# A nanobody against a Streptomyces DUF4158 domain-containing protein

Target sequence: MARTPLDLDELVEHWTLLKDEQALVSGKRGATRLGLAVLLKFYTQYGRFPRNRAELPGEAVEFVARSVQVPASELWVRWSAGRRRCTGRGR

Starting nanobody, numbered sequentially along the chain: EVKLVESGGGLVQPGGSLRLSCAASGSTSKPILMGWYRQTPGKQRDLVADILIDGSTDYGDSVKGRFTISRDNTKNTVYLQMNSLKPEDTAVYYCYGYLPYSGLYWGQGTQVTVSS

Co-folded model of the target and the binder:
Amino acid sequence: MARTPLDLDELVEHWTLLKDEQALVSGKRGATRLGLAVLLKFYTQYGRFPRNRAELPGEAVEFVARSVQVPASELWVRWSAGRRRCTGRGR
Amino acid sequence: EVKLVESGGGLVQPGGSLRLSCAASGSTSKPILMGWYRQTPGKQRDLVADILIDGSTDYGDSVKGRFTISRDNTKNTVYLQMNSLKPEDTAVYYCYGYLPYSGLYWGQGTQVTVSS
Repeated sequence: MARTPLDLDELVEHWTLLKDEQALVSGKRGATRLGLAVLLKFYTQYGRFPRNRAELPGEAVEFVARSVQVPASELWVRWSAGRRRCTGRGR
Repeated sequence: EVKLVESGGGLVQPGGSLRLSCAASGSTSKPILMGWYRQTPGKQRDLVADILIDGSTDYGDSVKGRFTISRDNTKNTVYLQMNSLKPEDTAVYYCYGYLPYSGLYWGQGTQVTVSS
């Protein structure tokens, strides 16, 4: 079943970086900062990492991207290239 | 209550090695991220290394190739193997962990001193 679009209340409630999270991601650079931010918010909601790209709502990624000042396109390019074999996989 | 307990620091000669450990206790949740920052007197703290629950790692530029971070999710413990130590690695090393709904936690710090 396709995921319904997120409204502003859901974005604010579930996809806004908290102060501790902002401090944590601010030490990262570029796409890693966006990637970590998105993973932190997803994990906080669902207790796991996303299994695939479809689980990441585009509206949420764009919302987070603006708050960390990294274009959302950098996440999608990295995600499309895949998570290769350097570490274990999120499940 | 969540606690981070650090161990493994000490005094070592340049070129030597140390292994730091940090165990998270007091929570049934596994930390999403665990890692180490260090504080040198008179300087800003800097990232040493951290590791996500899925095993993905990140390293500070000054330690890449010399330090290795790993974690044991069954013990909620993170390890930092520090090789080829230099005097500039002298610092207090602080463990940190991020848990969902609980936030960010810090250990009390362990001193690492690299000196002839």

Every structure and binding outcome here comes from computation, not measurement.

## CDR2 and CDR3 around target Phe49 and Tyr43

Problem. Binder Ile53 rests on target Tyr43 and Phe49, while binder Ser56 grazes target Thr87. Which direction does predicted binding move with Ile53Leu and Ser56Phe?

Solution. Sharply upward, and this mutant becomes the incumbent. Leu53 keeps both aromatic partners, and Phe56 finds no steady one, so the contacts leave the gain unexplained.

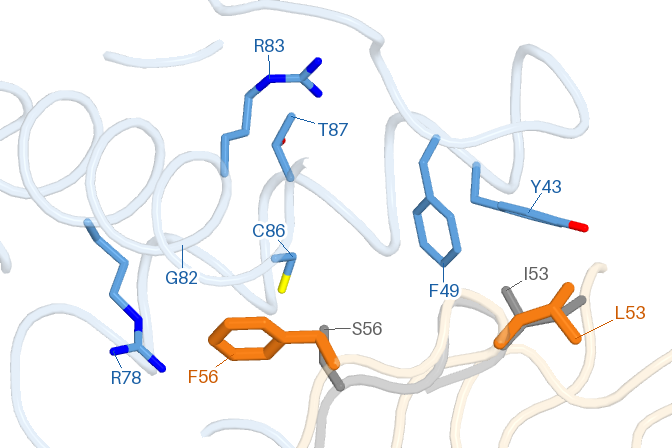
Ile53Leu and Ser56Phe near target Tyr43, Phe49 and Thr87, with old side chains gray, new ones orange and target residues blue. Throughout, dashed lines are the polar contacts of just the one model drawn; a bond that most other predictions lack is treated as absent in the text.

Problem. Binder Leu52 touches target Phe49. Binder Tyr98 lies against target Glu21, Leu24 and Leu40, hydrogen-bonding to Glu21. Are Leu52Tyr and Tyr98Arg predicted to harm or help the complex?

Solution. They harm it badly, and no reliable pose emerges. Arginine may suit the two target leucines poorly, or tyrosine may crowd position 52.

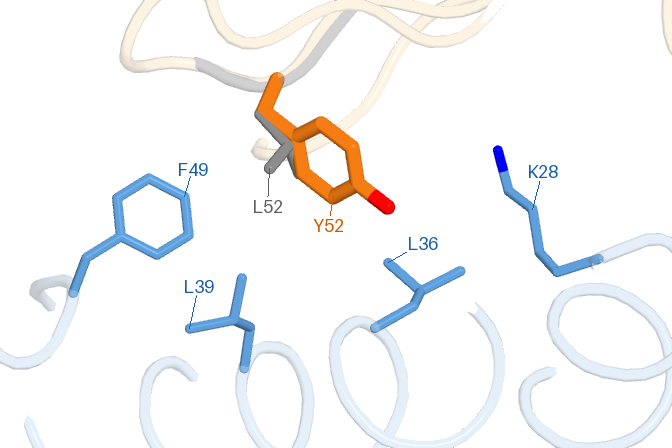
Leu52Tyr laid onto the incumbent's pose, near target Leu36, Leu39 and Phe49.

Problem. Binder Asp54 touches target Phe49, and binder Tyr96 touches target Leu24. Is predicted binding lost with Asp54Tyr and Tyr96Asn?

Solution. Yes, it declines. Asn96 has no steady partner. Tyr54 reaches target Leu39, Pro50 and Trp79, hydrogen-bonding to the Pro50 backbone, but the pose shifts and binder Ile32 leaves target Tyr43. The new contacts apparently cannot repay those lost.

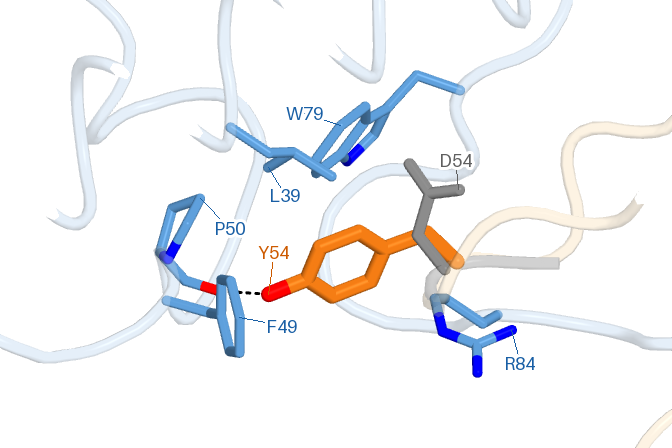
Asp54Tyr near target Leu39, Pro50 and Trp79, with the old binder laid onto the new pose.

Problem. Binder Pro100 sits on target Tyr43. Binder Tyr101 contacts target Thr44 and hydrogen-bonds to its backbone. Which way does predicted binding move with Pro100Val and Tyr101His?

Solution. Upward, making this the incumbent. His101 only brushes Thr44, but Val100 covers both Tyr43 and Thr44, and binder Ile32 gains target Leu40. Broader nonpolar packing may outweigh the lost hydrogen bond.

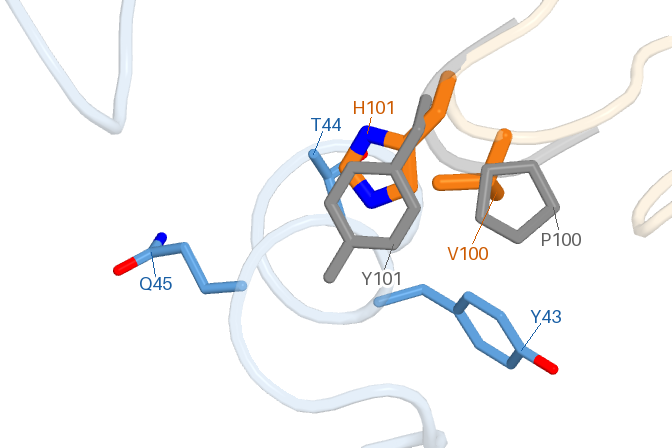
Pro100Val and Tyr101His beside target Tyr43 and Thr44.

## CDR1 and its neighbors on the target's helices

Problem. Binder Ile32 nestles against target Leu40, Tyr43 and Phe49. Binder Leu104 touches target Asp20 and Leu24, its backbone hydrogen-bonding to Asp20. Do Ile32Leu and Leu104Tyr harm or help the modelled complex?

Solution. They harm it greatly. The pose shifts, Leu32 trades Tyr43 for target Leu36 and Leu39, and Tyr104 loses Asp20 and only skims Leu24. Both sites may be sensitive to side-chain shape.

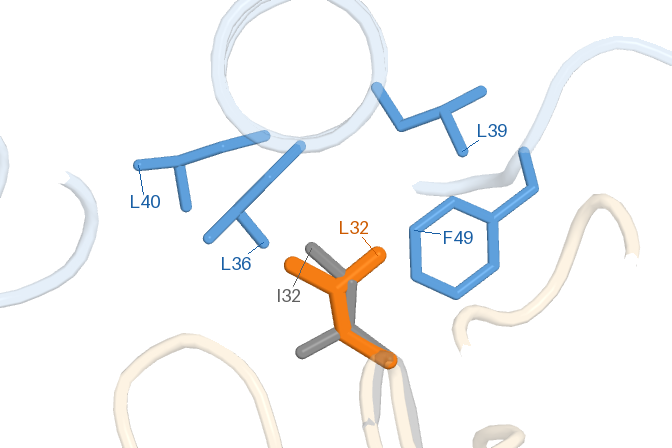
Ile32Leu among target Leu36, Leu39, Leu40 and Phe49, with the old binder laid onto the new pose.

Problem. Next to binder Ile32 and its three partners, binder Leu33 contacts target Leu24 and Leu36. Is predicted binding lost with Ile32Pro and Leu33Pro?

Solution. Yes, it falls steeply, leaving no dependable pose. Consecutive prolines restrict the backbone and remove its amide hydrogens, probably distorting CDR1.

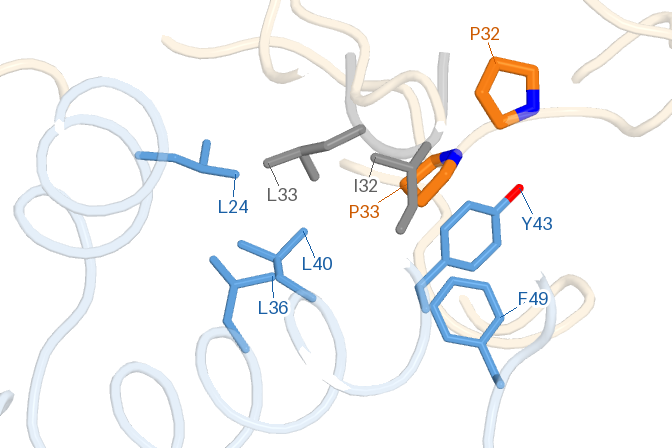
Ile32Pro and Leu33Pro near target Leu24, Leu36, Leu40, Tyr43 and Phe49.

Problem. Binder Leu53 touches target Phe49, and binder Val100 spans target Tyr43 and Thr44. Where does predicted binding go with Leu53Ala and Val100Pro?

Solution. Downward. Ala53 still reaches Phe49, but Pro100 meets only Tyr43. Although binder His101 gains a hydrogen bond to the Thr44 backbone, reduced nonpolar coverage seems to matter more.

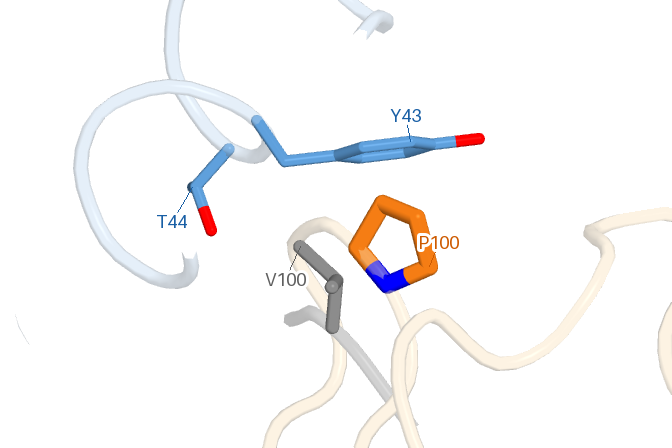
Val100Pro beside target Tyr43 and Thr44.

## The polar edge at target Asp20, Glu21 and Lys28

Problem. Binder Phe56 has no steady partner, and binder Gly103 grazes target Asp20. Are Phe56Val and Gly103Glu harmful or helpful in the model?

Solution. Very harmful. Val56 also lacks a partner, while Glu103 presses against Asp20. Binder Leu104 loses its hydrogen bond to Asp20, and binder Ile32 loses target Leu40. Repulsion between the two acids is plausible, though losing Phe56 may contribute.

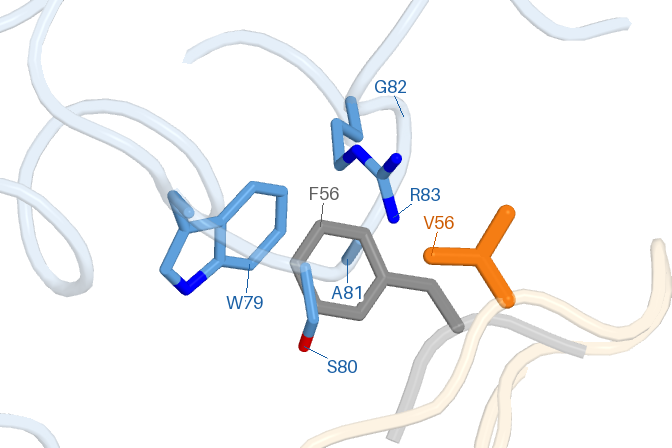
Phe56Val near target Trp79 through Arg83.

Problem. Binder Asp54 touches target Phe49. Binder Tyr98 contacts target Asp20, Glu21, Leu24 and Leu40, hydrogen-bonding to Glu21. Is predicted binding lost with Asp54Leu and Tyr98Phe?

Solution. Yes, heavily. The pose shifts, Leu54 moves to target Leu39 and Trp79, and Phe98 retains only Leu24 and Leu40. Tyrosine's hydroxyl may be what lets one ring serve both acidic and oily neighbors, but Leu54 could share the blame.

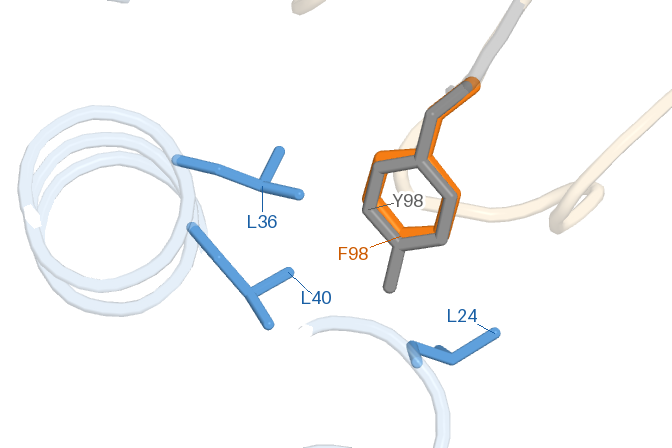
Tyr98Phe near target Leu24, Leu36 and Leu40, with the old binder laid onto the new pose.

Problem. Binder Leu33 touches target Leu24 and Leu36, and binder Asp58 forms a salt bridge with target Lys28. Which direction does predicted binding move with Leu33Asp and Asp58Gly?

Solution. Far downward. Gly58 has no steady contact, and Asp33 takes up a bridge to Lys28 while leaving Leu24. The pose shifts, and binder Tyr98 loses its bond to target Glu21. Relocating the charge likely sacrifices useful hydrophobic packing.

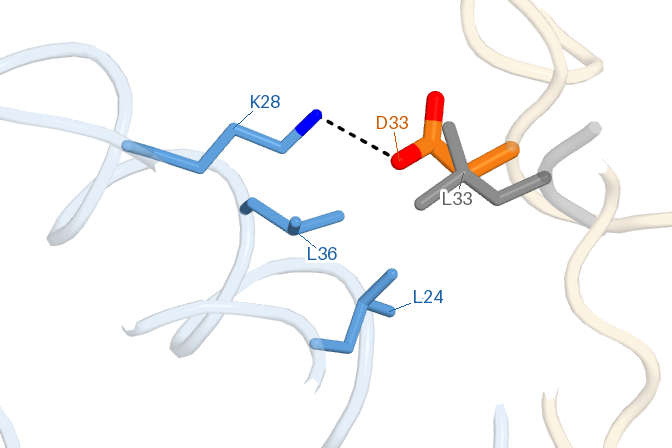
Leu33Asp among target Leu24, Lys28 and Leu36.

Problem. Binder Asp54 touches target Phe49, binder Tyr96 touches target Leu24, and binder Gly103 grazes target Asp20. Binder Leu104 contacts both Asp20 and Leu24. Do Asp54Asn, Tyr96Arg, Gly103Lys and Leu104Ile harm or help the predicted complex?

Solution. They help, and all four pass into the new incumbent. Asn54 and Ile104 preserve the old contacts, including the backbone bond to Asp20. Arg96 only brushes Leu24, and Lys103 only brushes Asp20. Added positive charge may complement the acidic edge, but no single mutation can be credited.

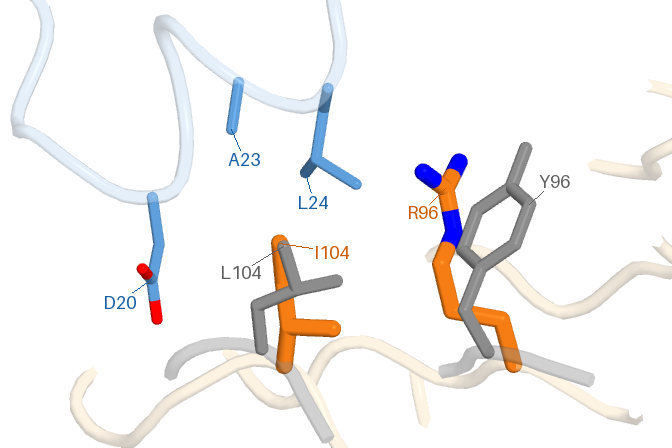
Leu104Ile and Tyr96Arg near target Asp20, Ala23 and Leu24.

## The hydrophobic patch from target Leu36 to Phe49

Problem. Binder Leu52 now rests on target Leu36, and binder Phe56 on target Leu39. Is predicted binding lost with Leu52Phe and Phe56Ile?

Solution. Yes, it drops sharply. Phe52 adds Leu39 and target Phe49, but Ile56 scarcely reaches Leu39. Binder Leu33 loses target Leu24, and binder Tyr98 loses target Asp20 and Glu21. Extra bulk at 52 may pry these apart.

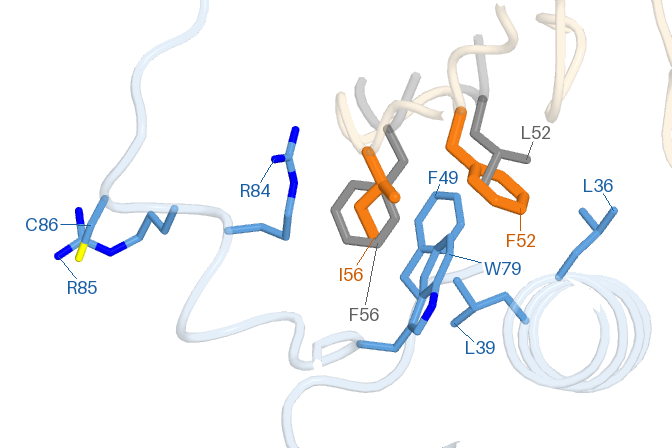
Leu52Phe and Phe56Ile near target Leu36, Leu39 and Phe49.

Problem. Binder Ile32 and Leu53 share target Tyr43 and Phe49, with Ile32 also on target Leu40. Which way does predicted binding move with Ile32Met and Leu53Thr?

Solution. Downward. Met32 keeps all three partners, but Thr53 only skims the rings, and binder Tyr98 loses target Asp20 and Glu21. Shorter, more polar threonine probably covers the aromatics poorly.

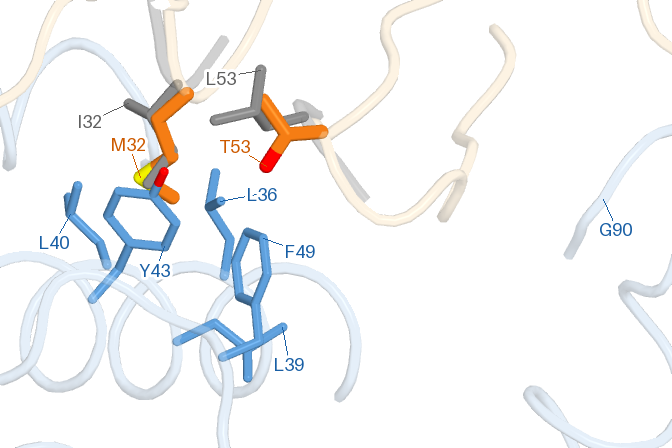
Ile32Met and Leu53Thr against target Leu40, Tyr43 and Phe49.

Problem. Binder Ile32 contacts target Leu40, Tyr43 and Phe49. Binder Leu52 touches target Leu36, binder Asn54 touches Phe49, and binder Ser102 grazes target Asp20. Are Ile32Leu, Leu52Ile, Asn54Lys and Ser102Tyr predicted to be harmful or helpful?

Solution. Severely harmful, with no trustworthy pose to reveal why. Ile32Leu has now appeared in two much poorer mutants, hinting that branching matters there.

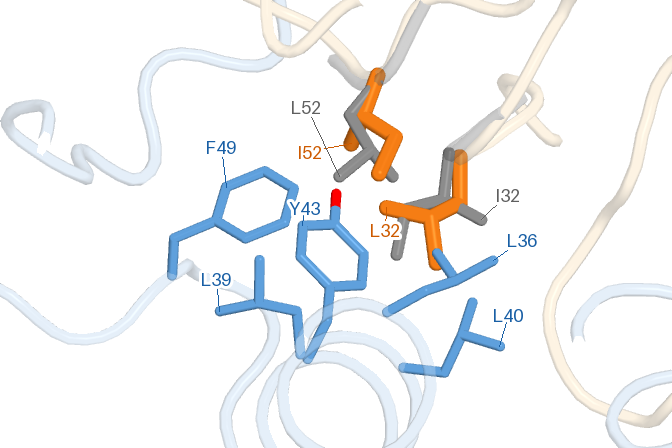
Ile32Leu and Leu52Ile laid onto the incumbent's pose, near target Leu36, Leu40, Tyr43 and Phe49.

Problem. Binder Leu53 covers target Tyr43 and Phe49, binder Gly55 lacks a steady partner, and binder His101 brushes target Thr44. Binder Ile104 holds target Asp20 and Leu24. Is predicted binding lost with Leu53Trp, Gly55Tyr, His101Tyr and Ile104Lys?

Solution. Yes, drastically, and the pose is uncertain. Two large rings may crowd CDR2, or lysine may suit Leu24 poorly.

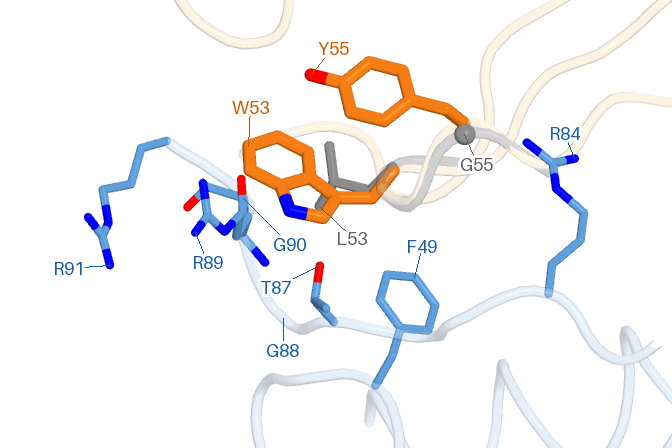
Leu53Trp and Gly55Tyr laid onto the incumbent's pose, near target Phe49, Arg84 and Thr87 through Arg91.

Problem. Binder Asn54 touches target Phe49, and binder Tyr98 spans target Asp20, Glu21, Leu24 and Leu40. Where does predicted binding go with Asn54Phe and Tyr98Phe?

Solution. Steeply downward, without a credible pose. This again pairs a hydrophobic residue at 54 with loss of the hydroxyl at 98, so the two effects remain entangled.

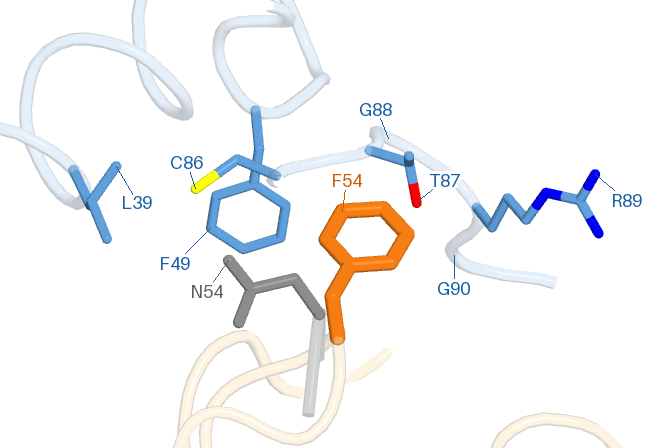
Asn54Phe laid onto the incumbent's pose, near target Leu39 and Phe49.

## What the target wants

The best design carries Ile53Leu, Asp54Asn, Ser56Phe, Tyr96Arg, Pro100Val, Tyr101His, Gly103Lys and Leu104Ile. It is predicted to bind far better than the starting nanobody, with a confidently modelled interface.

Final sequence: EVKLVESGGGLVQPGGSLRLSCAASGSTSKPILMGWYRQTPGKQRDLVADILLNGFTDYGDSVKGRFTISRDNTKNTVYLQMNSLKPEDTAVYYCRGYLVHSKIYWGQGTQVTVSS

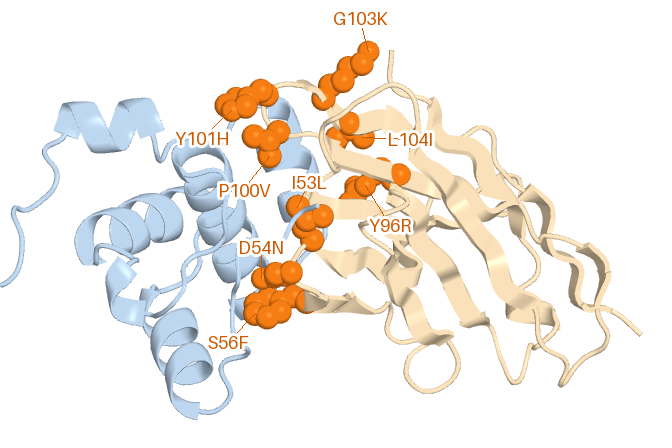
The final complex, with the target pale blue, the binder pale orange and the side chains that differ from the start as orange spheres.

The predictions favor medium-sized aliphatic side chains over the target's hydrophobic surface. Binder Ile32 and Leu53 cover target Tyr43 and Phe49, and binder Val100 bridges Tyr43 and Thr44. Binder Leu33, Leu52 and Phe56 meet target Leu24, Leu36 and Leu39, respectively.

Around that surface, they favor Asn or Asp at binder position 54, and binder Asp50 and Asp58 paired with target Lys28. Binder Tyr98 spans the target's acids and leucines, and Ile or Leu at binder position 104 meets target Leu24 while its backbone bonds to target Asp20. Positive charge at binder positions 96 and 103 appears welcome.

The predictions disfavor aromatics at binder position 52, larger residues at 54, much smaller ones at 53, acid at 33 or 103, prolines at 32 and 33, and replacing Ile32, Phe56 or Tyr98. Since mutations always came in groups, these preferences are inferences. Mutants that gained contacts while shifting the pose consistently fared worse in the predictions.